User: Which surface of the target does the binder cover? The target is a xylose isomerase-like TIM barrel domain-containing protein from Clostridium, possibly just one domain of it.

Target: MREVSFGMPTLIETYSIEQCVGLCKELGLSFIELNMNLPEYQIDAMDIPYLKSICEKEDIYFTIHIDEDSNVCDFNNDVASAYTKTILSTIKAAKELKVPVLNMHMPNGVYFTLPNKKVFLFDKYKDIYMAKLREFMHECEKAIGDKNIKICVENCNEFKGL

Starting minibinder: MSGEKISLSLPHLIPIFGDEPSDHEPVPVKLNIPVSKLTESDKETVRKMLEEAEEEILKELDQ

Computed backbone of the complex, before any changes:
């Protein structure tokens, strides 16, 4: 039988992580979504040992929302590689923290606004987009190995590249 | 109540890597919470939402 696990995001500049843990206890929530858009949760700033200690001490787990601007399919290979490297580092952190889910947005890329529609360059160059996406997914597969970590896309993106 | 509505996010998460969740794995459901400080009224709203929500969410996910 499936169960539901309720959680909350890190609340931008309003609450410390300790206050979010307190809210989880007060409200009966089970997880906190770490938001990598925030400076303190960028991968090189994330305090992995401290977050791990929270998981060990409290009955709380984390999920991670990847930086919404992560364009692993950018036509510029240096840019795409940097975003992919960041996500691979995030997978390593997820293994340490036992994070089960990483959420990301589908890469939208550049678009033009015409009178009646948006035109996404990834639609025009779909073969290139798909090749970059497959390479990214292959790198994620290698990094995850046999761990039970899911990388998911949110179903609210305007661009449906898959 | 704050300027933003408290709600439950049911993101239709589409795995790009990893198996679909098994019956043994909880389905994570995130609250949409305003960036402002939660009032006691906000907290009561959350508690009422959670009491009512699990069965309805599971019905939606099975569709």

Expert: The binder's first and second strands pair with target strands around V153 and S5, while its helix covers target V4, F6 and L27. Structures and outcomes alike are computed, not measured, with each effect reflecting how a predicted interface is rated.

User: I'll name mutations on the binder and contact partners on the target, comparing each step with the template, the best design so far. Take L31->D/A53->R. L31, in the second strand, pairs with G7 and touches L29; helical A53 touches F6.

Expert: Predicted binding is sharply reduced, and no reliable pose emerges. Both mutations put charge against hydrophobic surface, so either could be responsible.

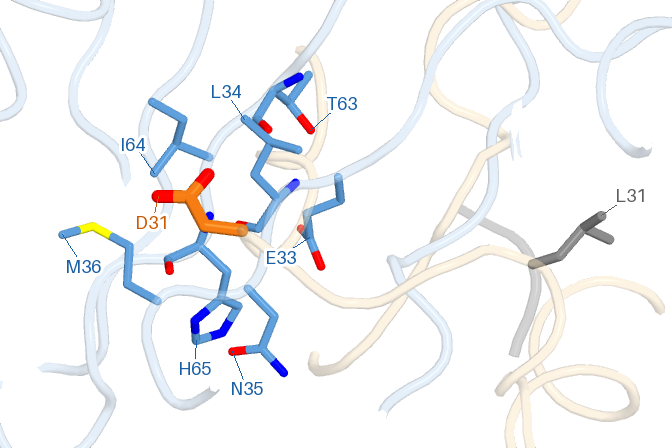
L31->D overlaid on the earlier pose near target E33, L34 and H65, with the old side chain gray, the new orange and target residues blue. Here and below, any dashes link polar atoms that lie close in one sampled model; the description keeps to bonds found in a majority of the models.

User: What about P11->H? This first-strand proline has no stable contact.

Expert: The modelled interface improves, and this becomes the template. H11 hydrogen-bonds to target E154 and lies against C156. Histidine probably helps through those contacts and by suiting a strand better than proline.

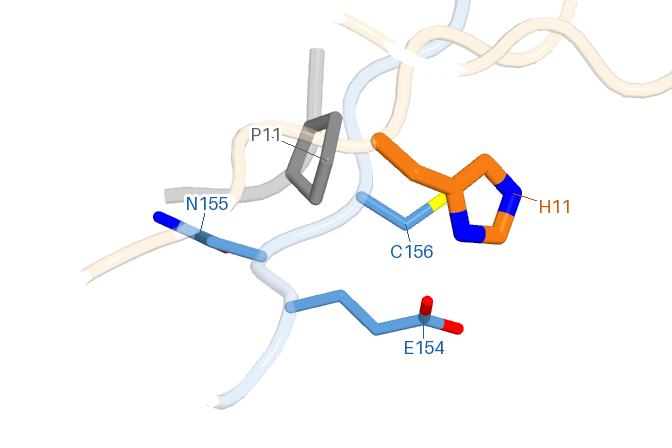
P11->H beside target E154, N155 and C156.

User: And E25->D/K30->M in the second strand? E25 hydrogen-bonds to N148; K30 forms salt bridges with E33 and E154.

Expert: It scores below the template. D25 only grazes the target, and M30 keeps nonpolar contacts but loses the salt bridges. Either loss may matter.

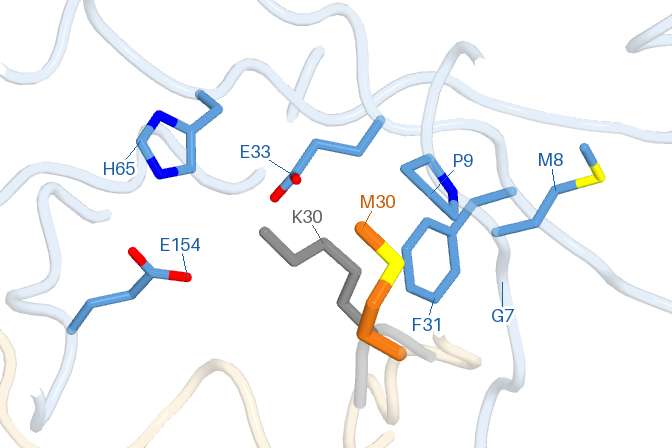
K30->M near target P9, F31, E33 and E154.

User: E54->A? This helix glutamate touches V4 and F6 and hydrogen-bonds to V4's backbone.

Expert: Predicted binding is essentially unchanged, so the template stays. Alanine still touches both residues, suggesting the hydrogen bond is dispensable.

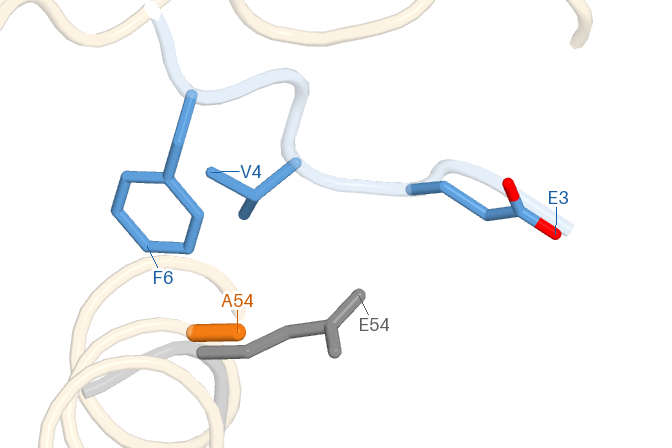
E54->A beside target E3, V4 and F6.

User: V27->L/R47->Q? V27 pairs with E3 and S5; helical R47 touches L27 and hydrogen-bonds to E26's backbone.

Expert: The modelled interface deteriorates. The new leucine keeps the pairing, while glutamine loses the hydrogen bond and scarcely reaches target L27. Leucine's lower strand preference could also contribute.

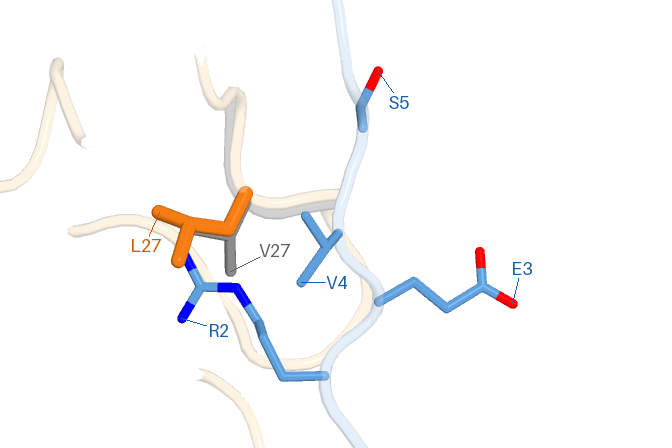
V27->L along target R2, E3, V4 and S5.

User: H11->K, replacing the histidine that meets E154 and C156?

Expert: This is predicted to diminish binding. Lysine gains a salt bridge to E154 but loses C156, and binder S7, S9 and L10 lose hydrogen bonds along the strand. The ring's fit seems to matter more than charge.

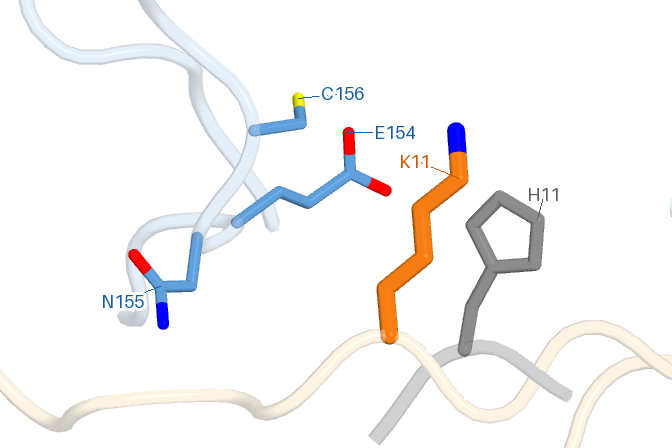
H11->K beside target E154, N155 and C156.

User: L8->R/E25->P? First-strand L8 pairs with F159, and E25 hydrogen-bonds to N148.

Expert: The pair scores below the template. R8 finds no lasting partner, and P25 merely brushes N148. Binder S7, S9 and L10 again lose hydrogen bonds, so the first strand may be fraying.

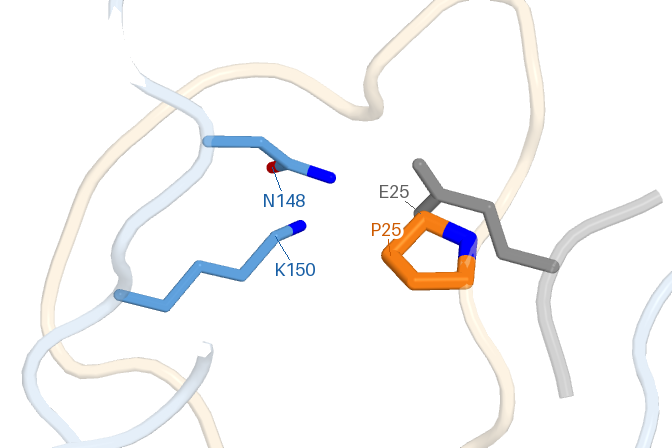
E25->P near target N148 and K150.

User: M49->F/E56->D in the helix? M49 contacts F159 and G161, while E56 grazes F159.

Expert: Predicted binding is about level, and neither is kept. F49 touches target F159 and L162, while D56 has no stable partner. Apparently this patch accommodates either hydrophobic side chain.

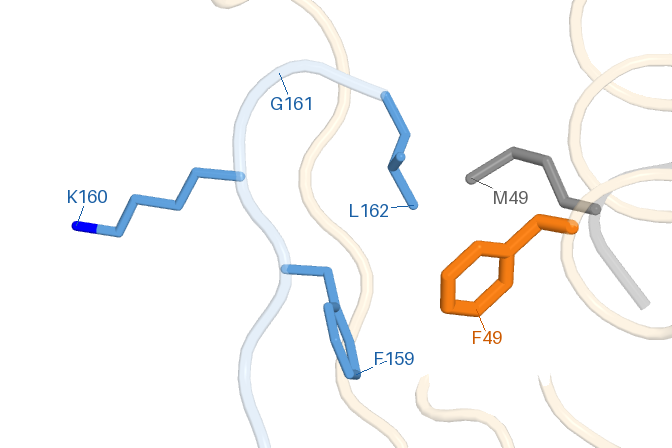
M49->F against target F159, K160, G161 and L162.

User: L8->F/V29->L? L8 pairs with F159; second-strand V29 pairs with S5 and G7 and touches V4 and F6.

Expert: The design scores far below the template, without a trustworthy pose. Extra bulk may disrupt strand pairing, though I cannot say at which position.

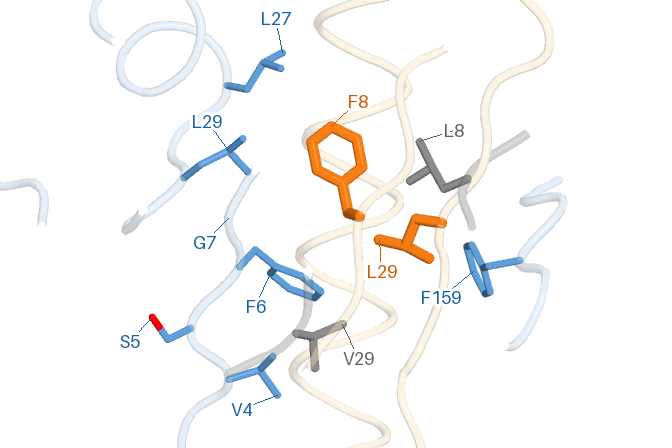
V29->L/L8->F overlaid on the earlier pose near target V4, F6, G7 and F159.

User: D23->E/P28->V? Loop residue D23 touches R2, and second-strand P28 touches F31.

Expert: Predicted binding is greatly improved, making this the template. E23 pairs with target E3's backbone, which binder V27 releases, and V28 contacts F31 and E33. Valine restores the backbone NH that proline lacks, plausibly favoring a strand, but neither mutation is tested alone.

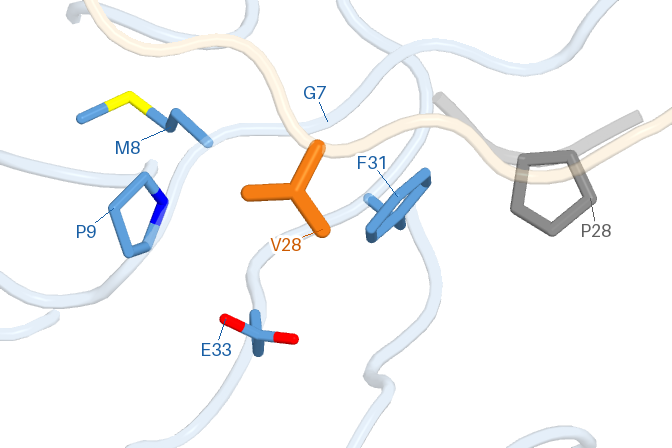
P28->V near target P9, F31 and E33, with the old binder overlaid on the new pose.

User: R47->K? The arginine still touches L27 and hydrogen-bonds to E26's backbone.

Expert: The modelled interface holds steady, and the template keeps arginine. Lysine retains the L27 contact without the hydrogen bond, so that bond probably contributes little.

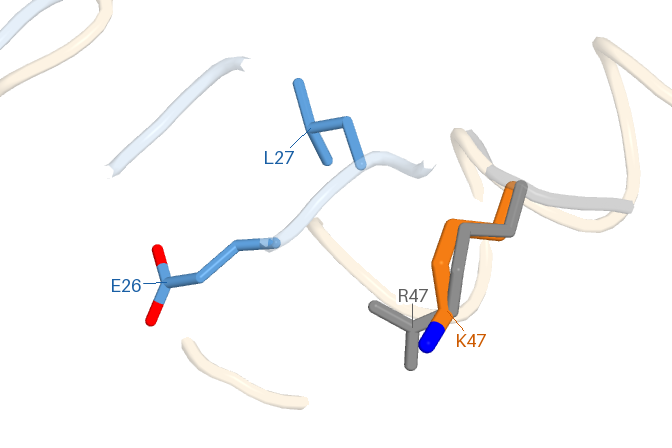
R47->K beside target E26 and L27.

User: S22->Q/H24->N/D62->N? Loop S22 grazes K150, second-strand H24 touches V4 and S5, and D62, at the helix end, grazes R2.

Expert: Together they are predicted to boost binding, and all enter the template. Q22 and N62 form hydrogen bonds with target R2, and N24 with S5. These likely secure the target's N-terminal stretch, though the credit cannot be divided.

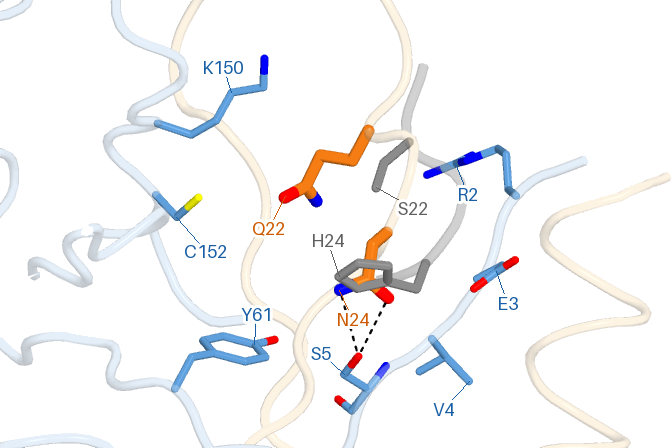
H24->N/S22->Q near target R2, E3, V4 and S5.

User: I16->V/E25->D/E52->R? Loop I16 touches I151, C152 and V153. E25 now pairs with E3 and S5 and forms a salt bridge with R2. Helical E52 contacts F159 and hydrogen-bonds to L162's backbone.

Expert: The modelled interface deteriorates badly. V16 loses V153, D25 trades its pairing and R2 for a K150 salt bridge, and R52 merely touches L162. Shorter side chains and reversed charge may each cost something.

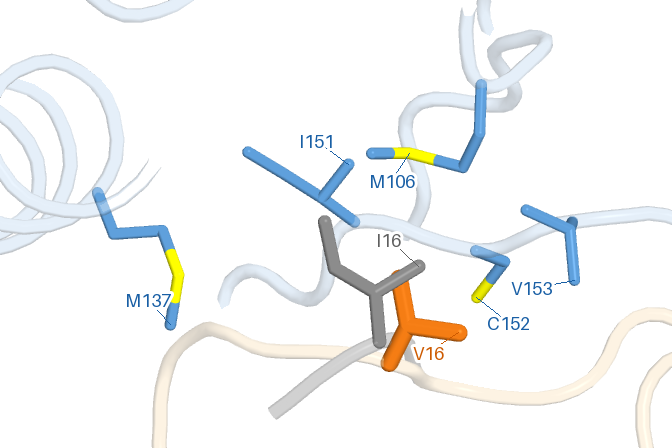
I16->V near target I151, C152 and V153.

User: I14->F? This first-strand isoleucine pairs with V153.

Expert: Predicted binding is heavily reduced. F14 loses that pairing, and binder S7 and L13 also lose contacts. The ring probably fits poorly where a branched side chain supports the strand.

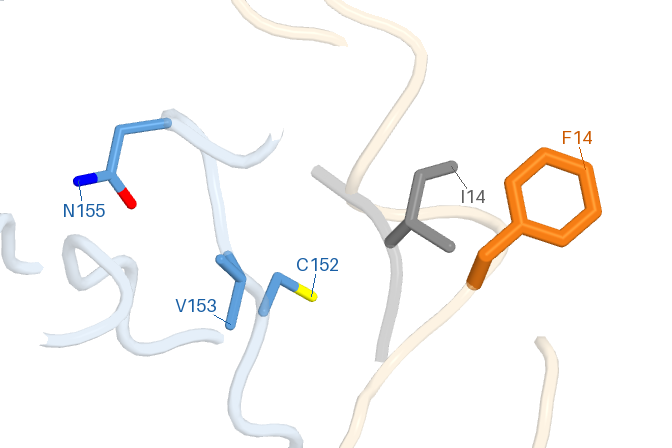
I14->F beside target C152, V153 and N155.

User: F17->A/E20->T in the loop? F17 rests against M137 and I151; E20 hardly reaches K150.

Expert: It scores below the template. A17 keeps I151 and reaches E141 but loses M137, while T20 hydrogen-bonds to N148 and K150. The new polar contacts may not compensate for the missing ring.

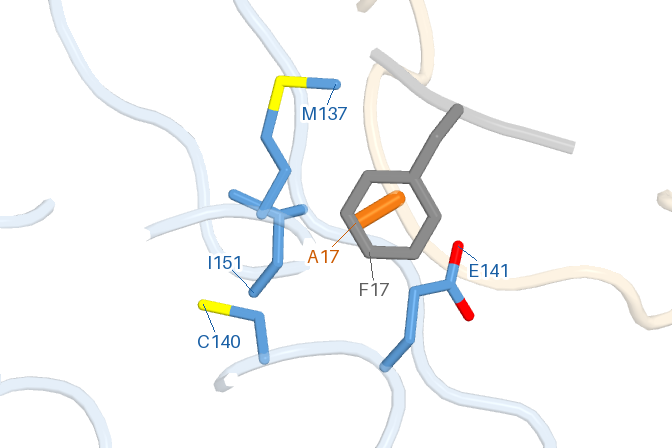
F17->A near target M137, E141 and I151, with the old binder overlaid on the new pose.

User: H11->K/A53->G? H11 meets E154 and C156, and A53 now touches F159.

Expert: A large loss of binding is predicted. The pose moves, K11 has no stable contact, and G53 only skims F6. Lysine is already unfavorable alone, and glycine may also loosen the helix.

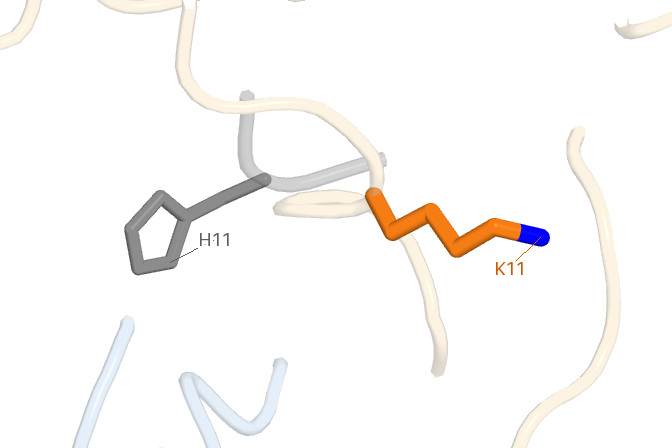
H11->K, with the old binder overlaid on the new pose and no target residue close enough to draw.

User: N24->H/P34->K? N24 hydrogen-bonds to S5, and loop P34 grazes E13.

Expert: Predicted binding is drastically reduced. The binder shifts, and neither new residue holds a contact. Histidine is tolerated at 24 in earlier templates, so the changed context or the loss of proline's rigidity may be responsible.

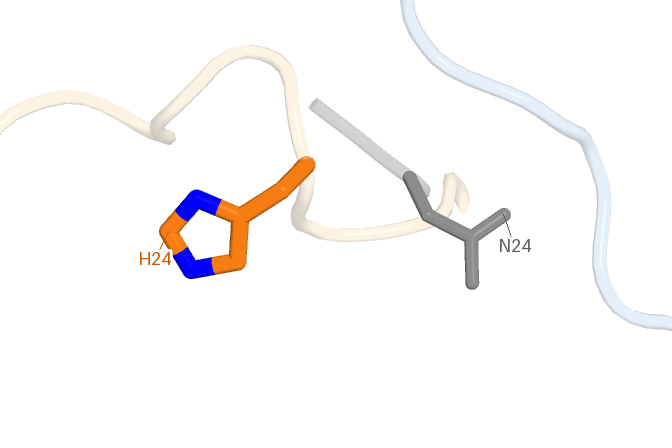
N24->H, with the old binder overlaid on the new pose and no target residue close enough to draw.

User: Which design comes out best, and what does this target want?

Expert: The template carrying P11->H/S22->Q/D23->E/H24->N/P28->V/D62->N scores far above the start, with a confidently predicted interface.

Its sequence: MSGEKISLSLHHLIPIFGDEPQENEPVVVKLNIPVSKLTESDKETVRKMLEEAEEEILKELNQ

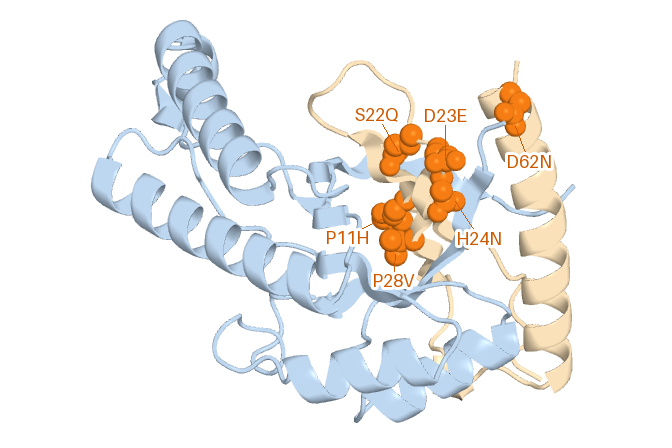
The final complex, with the target pale blue, the binder pale orange and side chains differing from the start as orange spheres.

The predictions favor backbone pairing along target I151 to F159 and E3 to G7. On the binder, they support histidine at 11 against target E154 and C156, and isoleucine at 14 beside V153. Evidence from combined mutations points to branched side chains at 16 and 27 to 29, an aromatic at 17, glutamate at 23 and 25, and neutral polar residues at 22, 24 and 62. The helix covers target F6, L27 and F159, tolerating alanine at binder position 54, lysine at 47 and apparently phenylalanine at 49.

They disfavor proline or lysine at binder position 11 and phenylalanine at 14. Less certainly, they argue against proline in the second strand, extra bulk at 8 or 29, glycine at 53 and new charges facing hydrophobic surface.